The starting design was an antibody Fv against large ribosomal subunit protein eL18 from Picrophilus torridus.

Target: MSVKVEKKTDSYLKDTIQKLLERSRESGSVFWRDIAIRLSSSRKNYATVNLGKLQRIASDDDIIVIPGYLLSSGVFNKKIKVSAFKISEKALKKLNDAGSEFVNLVDLASENPKGTNIKIIR

Starting design: VH: QVQLVQSGAEVKKPGASVKVSCKASGYDFIYYAINWMRQAPGQGLEWMGWIRVYTGKAKYADKFQGRVTFTLDTSISTAYMELSRLRSDDTAVYYCARASFTMSALLYWGQGTLVTVSS VL: DVVMTQSPLSLPVTLGQPASISCRSSQSLVNSKGDSMLHWYLQKPGQSPQLLIYKASNRASGVPDRFSGSGSGTDFTLKISRVEAEDVGVYYCMQNLQEPYTFGQGTKLEIK

This is the structural model for those sequences.
């Protein structure tokens, strides 16, 4: 029985996890370590969040982290700042059309290493 | 290590156009807007507008509407500002800038590009 | 458009003494979370503007603690507790609550 090579993280995922851990060590805050741990688990356990859910539970000017995928289903017109491991092209367009912003997790962690005032949604 | 590097100084005659470039590095270019400002000699700062890189949607200050165009080349992480029908009062240093995602303020600025319009 | 008005426009200061700059907006700058979308910049001679204070009172990374911002809504103040030679330049307040984004006229700080 071979070790499942496909269970090894892809290079983007590995790089993301390593950089989030680095930002956590540098800042002394556990926030990005917690996100990195969530991303180190099986991909079936990643959050999968549609814009319709963000419409229901986010408030304007929120900063949101999704430990997983942001997808495009639902009505969306909020003005928020969102970060996720991955985003669909359709979701990114809908976010931008509503005046919302998206950034990848590593860029957000570099700007906010302590994770202050960030809401986690899964 | 976010960096915005602008093209060099230009001298133009009235009625011409100028195109200033702003090359971005150190971050994922498509997720941010690029803002453009200018500053006439001895004067204050003036916002010209922004362009959102992913959608290509631009917003222009009314003063520049019809004369300014923002464009992009995402393959080289570069934004452009073109100002047409130049007048002598368009002589200024032109800046590109990117906001911080969390602070919302314009945090990263290019070095500026002097455009001189003289007959 | 939101009009940003700074005072004074010229500020000669003795080294080591405090300095204070006022900025007023024609409209409230408060967003839906209660943040004042008012930012302070320093433009040193021959340089691009650099961010000092964001959202009225928060120091940007690397900015010395002798700089502080206060105020909310329409009235804002930037203070320098002890002016140093490297503080020479033009100070701008700027709002980005609504487009067009607008700057104050600038306050030129000089050592006398």

Residues are numbered sequentially along each chain. All structures, and all gains, losses and neutral effects described here, were computed rather than measured.

Heavy-chain F101, in CDR-H3, sat among target K81, E101, F102, V103 and L108, while heavy-chain R98, S100 and T102 converged on target E111. CDR-H1 and CDR-H2 covered target V103 and the helix bearing L92, K93 and N96. Light-chain CDR-L1 met the target's acidic D60–D62 loop.

## Heavy-chain Y32F

This CDR-H1 mutant ranked about level with the start, which remained the current lead. Either ring rested against target V103, so the hydroxyl appeared dispensable.

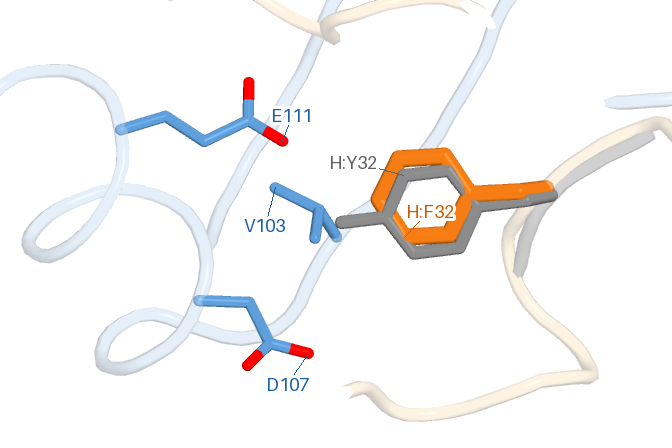
Heavy-chain Y32F near target V103, D107 and E111, with the old side chain gray, the new one orange and target residues blue. Each close-up shows one of several predicted models, with close polar atoms joined by dashes; only those that persist from model to model count as bonds in the text.

## Heavy-chain Y54R, light-chain S32Y and K33D

Predicted affinity fell sharply with these changes, and the complex could not be modelled reliably. Light-chain K33 had formed a salt bridge with target D62, so aspartate there may have been repelled, though the other changes could also have contributed.

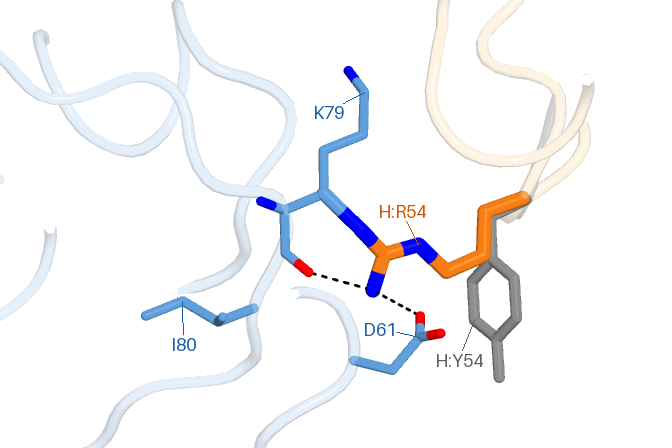
Heavy-chain Y54R with target D61, K79 and I80, the old binder overlaid on the new pose.

## Heavy-chain Y27R

Y27R left predicted binding about the same and was not kept. The CDR-H1 tyrosine had only grazed target D107, and arginine found no lasting partner, suggesting a peripheral position.

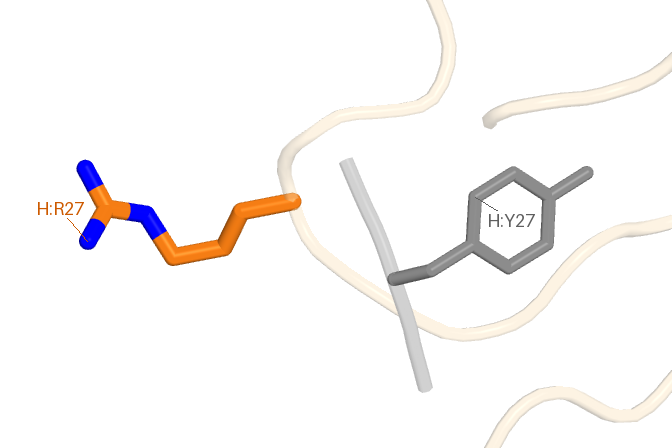
Heavy-chain Y27R, the old binder overlaid on the new pose, with no target residue close enough to draw.

## Heavy-chain Y32F and Y54F

This pair ranked slightly better and became the current lead. Heavy-chain F32 stayed against target V103, while F54 in CDR-H2 kept target L92 and K93 and added E89. A plain ring may suit the hydrocarbon portions of those side chains, but Y54F was not tested alone here.

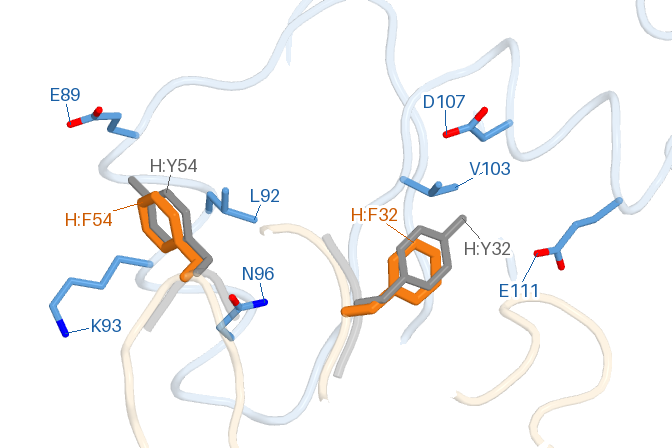
Heavy-chain Y54F and Y32F with target E89, L92, K93 and V103.

## Heavy-chain F101W and T102V, light-chain S32H

The modelled interaction became much weaker in this triple mutant. Tryptophan kept the phenylalanine's contacts and reached target I63 and V82, but valine lost the side-chain hydrogen bond to target E111, and histidine lost serine's side-chain bonds to the acidic loop. Either lost polar contacts or crowding by the larger ring could have been responsible.

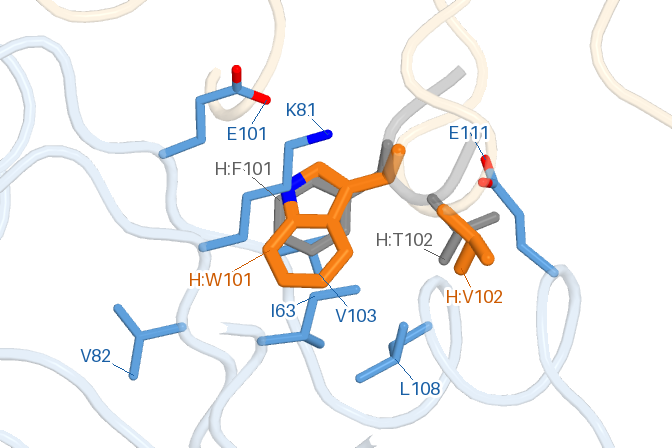
Heavy-chain F101W and T102V with target I63, K81, V82, V103 and E111.

## Heavy-chain A33P

A33P was neutral by the score and was set aside. Neither residue at this CDR-H1 position steadily touched the target, and shifts in hydrogen bonding elsewhere had no evident net effect.

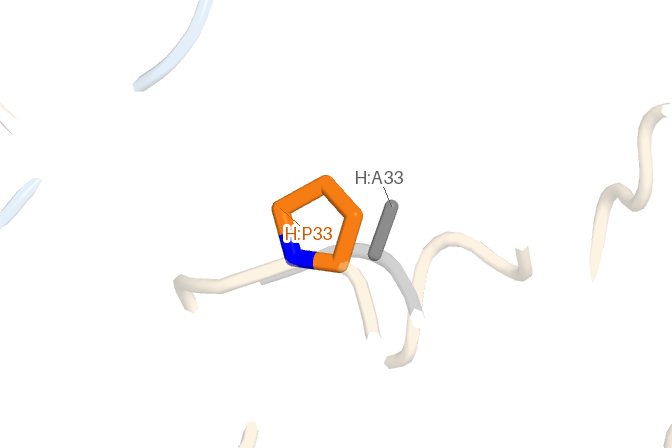
Heavy-chain A33P, with no target residue close enough to draw.

## Heavy-chain S100D

S100D was predicted to diminish binding greatly and gave no dependable placement. The CDR-H3 serine had hydrogen-bonded to target E111, so the change probably forced two negative charges together.

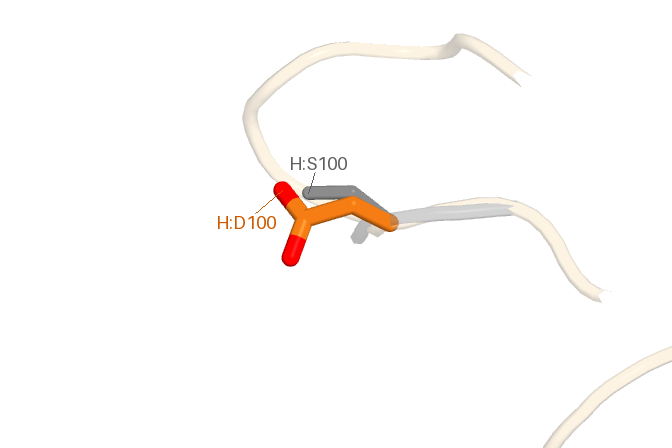
Heavy-chain S100D, the old binder overlaid on the new pose, with no target residue in range.

## Heavy-chain A33P and S104D

Predicted affinity held steady with this pair, which was not retained. In CDR-H3, aspartate turned a hydrogen bond with target K81 into a salt bridge, while the proline touched target E101. Hydrogen bonds to target N96 and N104 disappeared, perhaps offsetting those gains.

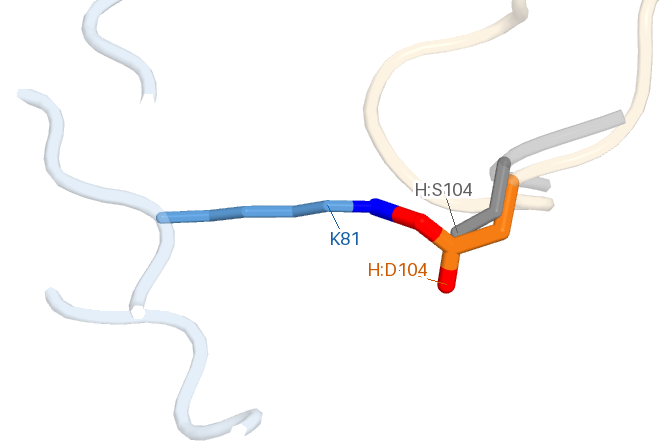
Heavy-chain S104D beside target K81.

## Heavy-chain D28T, S100H and S104D

This mutant was slightly superior by the score and became the current lead. In CDR-H1, threonine removed a negative charge near target D107 and hydrogen-bonded to both D107 and N104. Histidine lay against target E111 and bonded to its backbone, and the new aspartate paired with target K81. Relief of repulsion was a plausible contributor, but no single change could be credited.

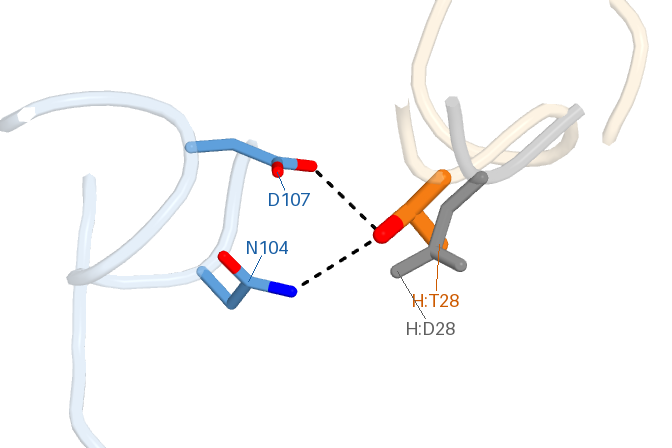
Heavy-chain D28T with target N104 and D107.

## Heavy-chain T28Y and D104Q

Together these ranked worse than the current lead. Tyrosine reached target E6 but gave up threonine's side-chain hydrogen bonds, and glutamine touched target K81 without a salt bridge. The added packing apparently did not compensate for the lost polar interactions.

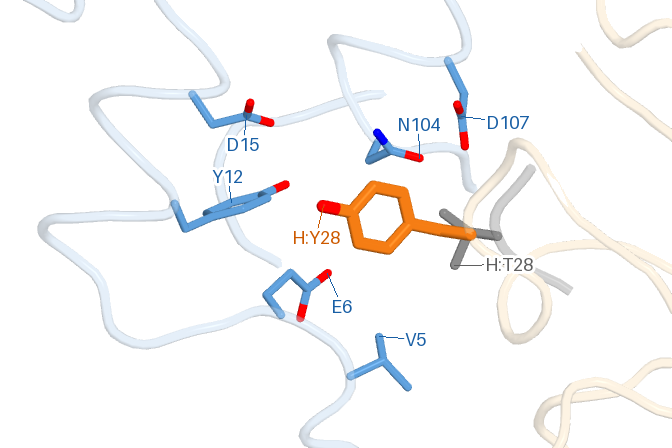
Heavy-chain T28Y with target V5, E6, N104 and D107.

## Heavy-chain F32Y and H100S

These reversions left the modelled interaction about as strong, and the current lead stood. Tyrosine still covered target V103, and serine hydrogen-bonded to target E111. Heavy-chain T102 gained bonds to that glutamate while heavy-chain T28 lost its side-chain bonds, possibly an even trade.

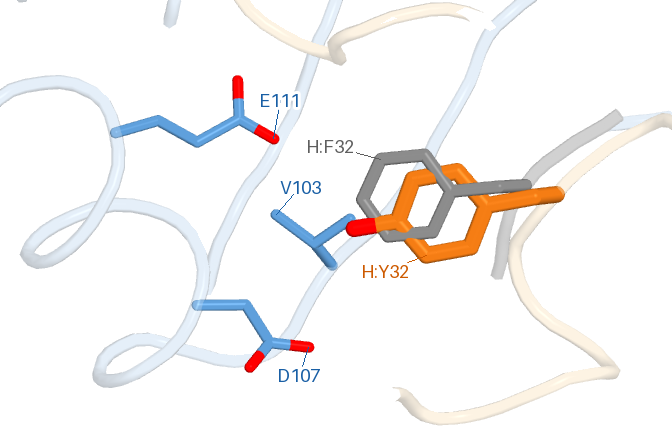
Heavy-chain F32Y near target V103, D107 and E111.

## Heavy-chain R52Y

Predicted affinity fell with R52Y. The CDR-H2 arginine had hydrogen-bonded to the backbone of target N96 and touched G99, whereas tyrosine lay against target E101. A long, flexible donor seemed better able to reach that backbone.

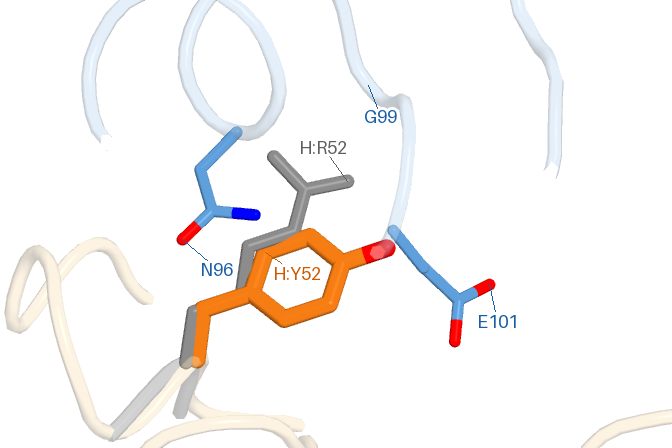
Heavy-chain R52Y with target N96, G99 and E101.

## Heavy-chain D104E

D104E was far inferior by the score, with no trustworthy model of the complex. Aspartate had paired with target K81, and glutamate kept the same charge. Its extra length may have fitted poorly, but the contacts did not explain so large a loss.

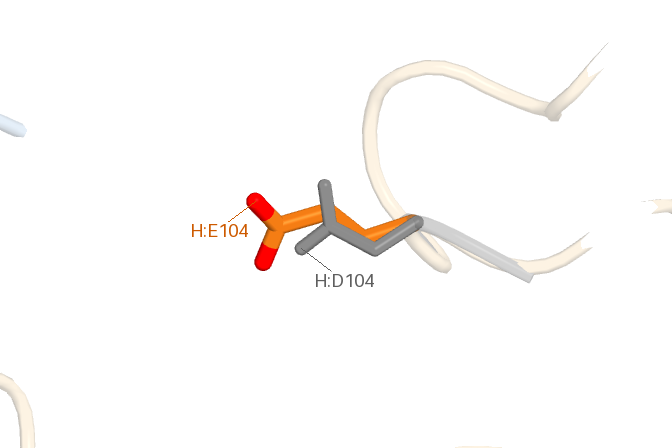
Heavy-chain D104E, the old binder overlaid on the new pose, with no target residue in range.

## Heavy-chain F101H, light-chain S32N

This mutant ranked far worse, and its position on the target was uncertain. Histidine put a smaller, polar ring where phenylalanine had met target F102, V103 and L108, while asparagine may have disrupted serine's bonds to target D60 and D61. Their effects could not be separated.

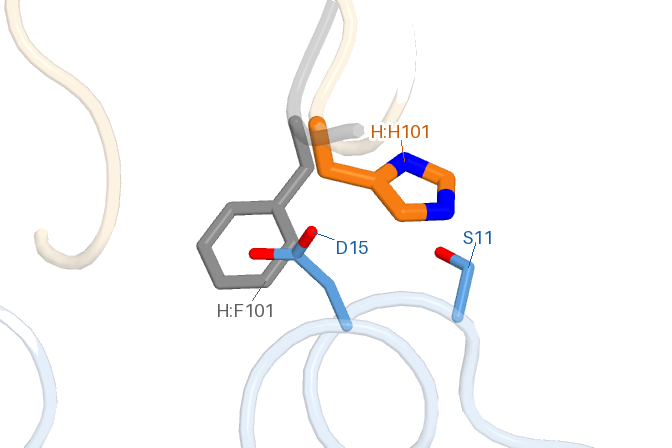
Heavy-chain F101H with target S11 and D15, the old binder overlaid on the new pose.

## Heavy-chain H100N

H100N made little difference to predicted binding and was not kept. Asparagine stayed against target E111 without histidine's bond to the backbone, suggesting that this bond was not essential.

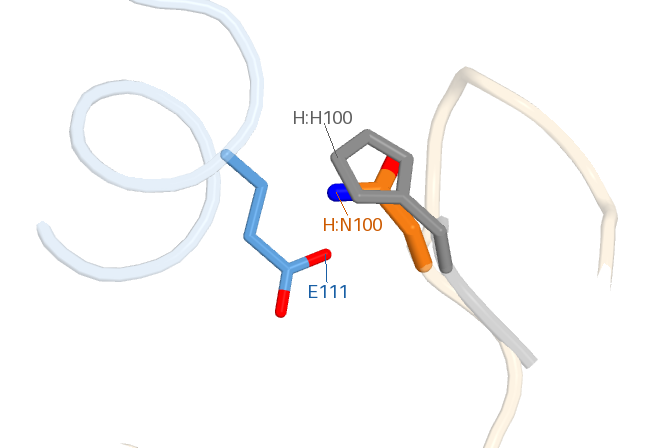
Heavy-chain H100N beside target E111.

## Heavy-chain A99K

A99K was predicted to boost binding, and this mutant became the current lead. Alanine had made no stable target contact, whereas lysine reached from CDR-H3 to form a salt bridge with target E101. That pairing probably explained the gain, which came despite heavy-chain F101 losing its backbone bond to target K81 and heavy-chain D104 lying near the same glutamate.

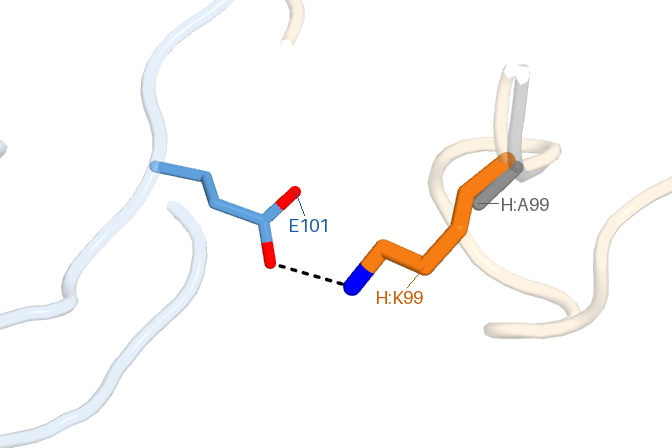
Heavy-chain A99K beside target E101.

## Heavy-chain Y31M

The modelled interaction weakened with Y31M. The CDR-H1 tyrosine had spanned target L92, F102, V103 and N104, but methionine held only L92 and F102, and nearby heavy-chain T28 lost hydrogen bonds. The broad ring likely both covered this surface and helped seat the loop.

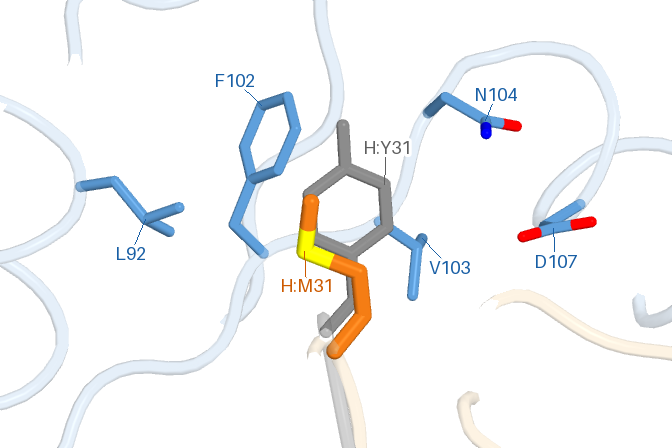
Heavy-chain Y31M with target L92, F102, V103 and N104.

## Light-chain K33R

K33R ranked slightly worse. Arginine preserved the salt bridge with target D62 but no longer packed against that residue, and heavy-chain R52 lost its bond to target N96. Lysine may have fitted the acidic loop a little more closely.

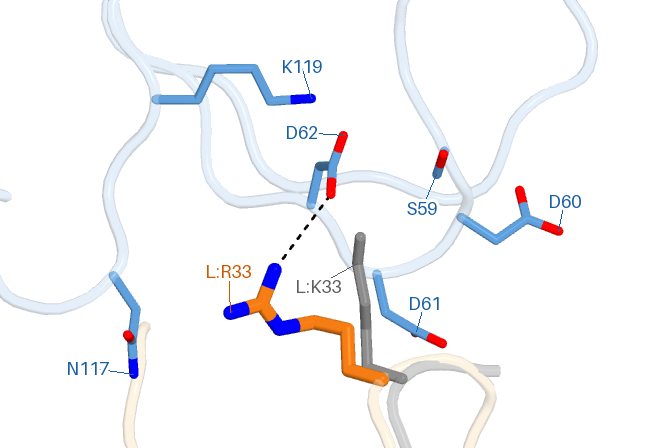
Light-chain K33R with target D60, D61 and D62.

## Heavy-chain F54Y

Predicted affinity was essentially unchanged by F54Y, so the current lead stayed. Tyrosine kept target L92 and K93 and lost E89, implying that the E89 contact mattered little in this background.

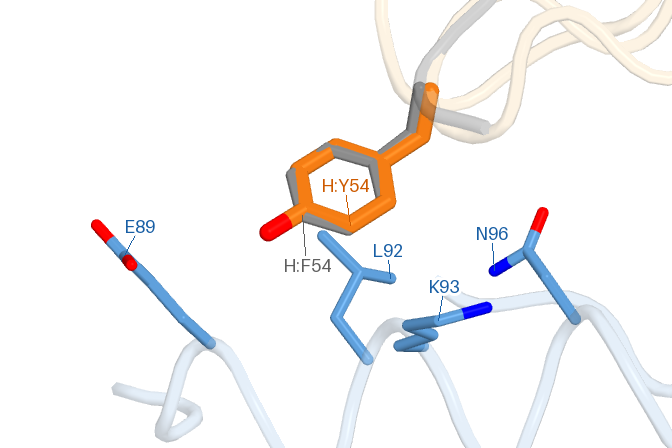
Heavy-chain F54Y with target E89, L92, K93 and N96.

## What the predictions favored

The best design carried heavy-chain D28T, Y32F, Y54F, A99K, S100H and S104D, with the light chain unchanged. It ranked far better than the start, and its interface was modelled with confidence.

Final design: VH: QVQLVQSGAEVKKPGASVKVSCKASGYTFIYFAINWMRQAPGQGLEWMGWIRVFTGKAKYADKFQGRVTFTLDTSISTAYMELSRLRSDDTAVYYCARKHFTMDALLYWGQGTLVTVSS VL: DVVMTQSPLSLPVTLGQPASISCRSSQSLVNSKGDSMLHWYLQKPGQSPQLLIYKASNRASGVPDRFSGSGSGTDFTLKISRVEAEDVGVYYCMQNLQEPYTFGQGTKLEIK

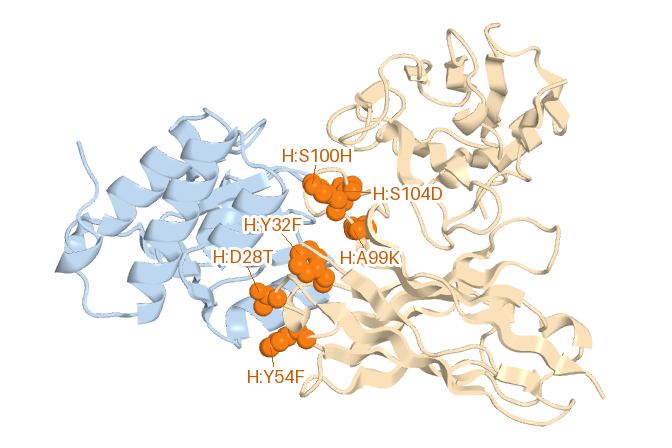
The final complex, with the target pale blue, the binder pale orange and side chains that differ from the start as orange spheres.

The predictions favored aromatic rings over the target's L92, F102, V103 and L108 surface. These were tyrosine at heavy-chain 31, either phenylalanine or tyrosine at heavy-chain 32 and 54, and phenylalanine at heavy-chain 101, although its replacements were only tested alongside other changes.

Around that patch, they favored complementary charges: heavy-chain K99 for target E101, the clearest single gain, along with heavy-chain R98 for target E111, heavy-chain D104 for target K81 and light-chain K33 for target D62. Hydrogen bonds came from arginine at heavy-chain 52 and small hydroxyl residues at heavy-chain 28 and light-chain 32, while heavy-chain 100 accepted serine, histidine or asparagine.

The predictions argued against an acid facing target E111, and probably one facing the D60–D62 loop. They also disfavored giving up the ring at heavy-chain 31, or lengthening the side chain at heavy-chain 104 or, more mildly, light-chain 33, even with the charge preserved.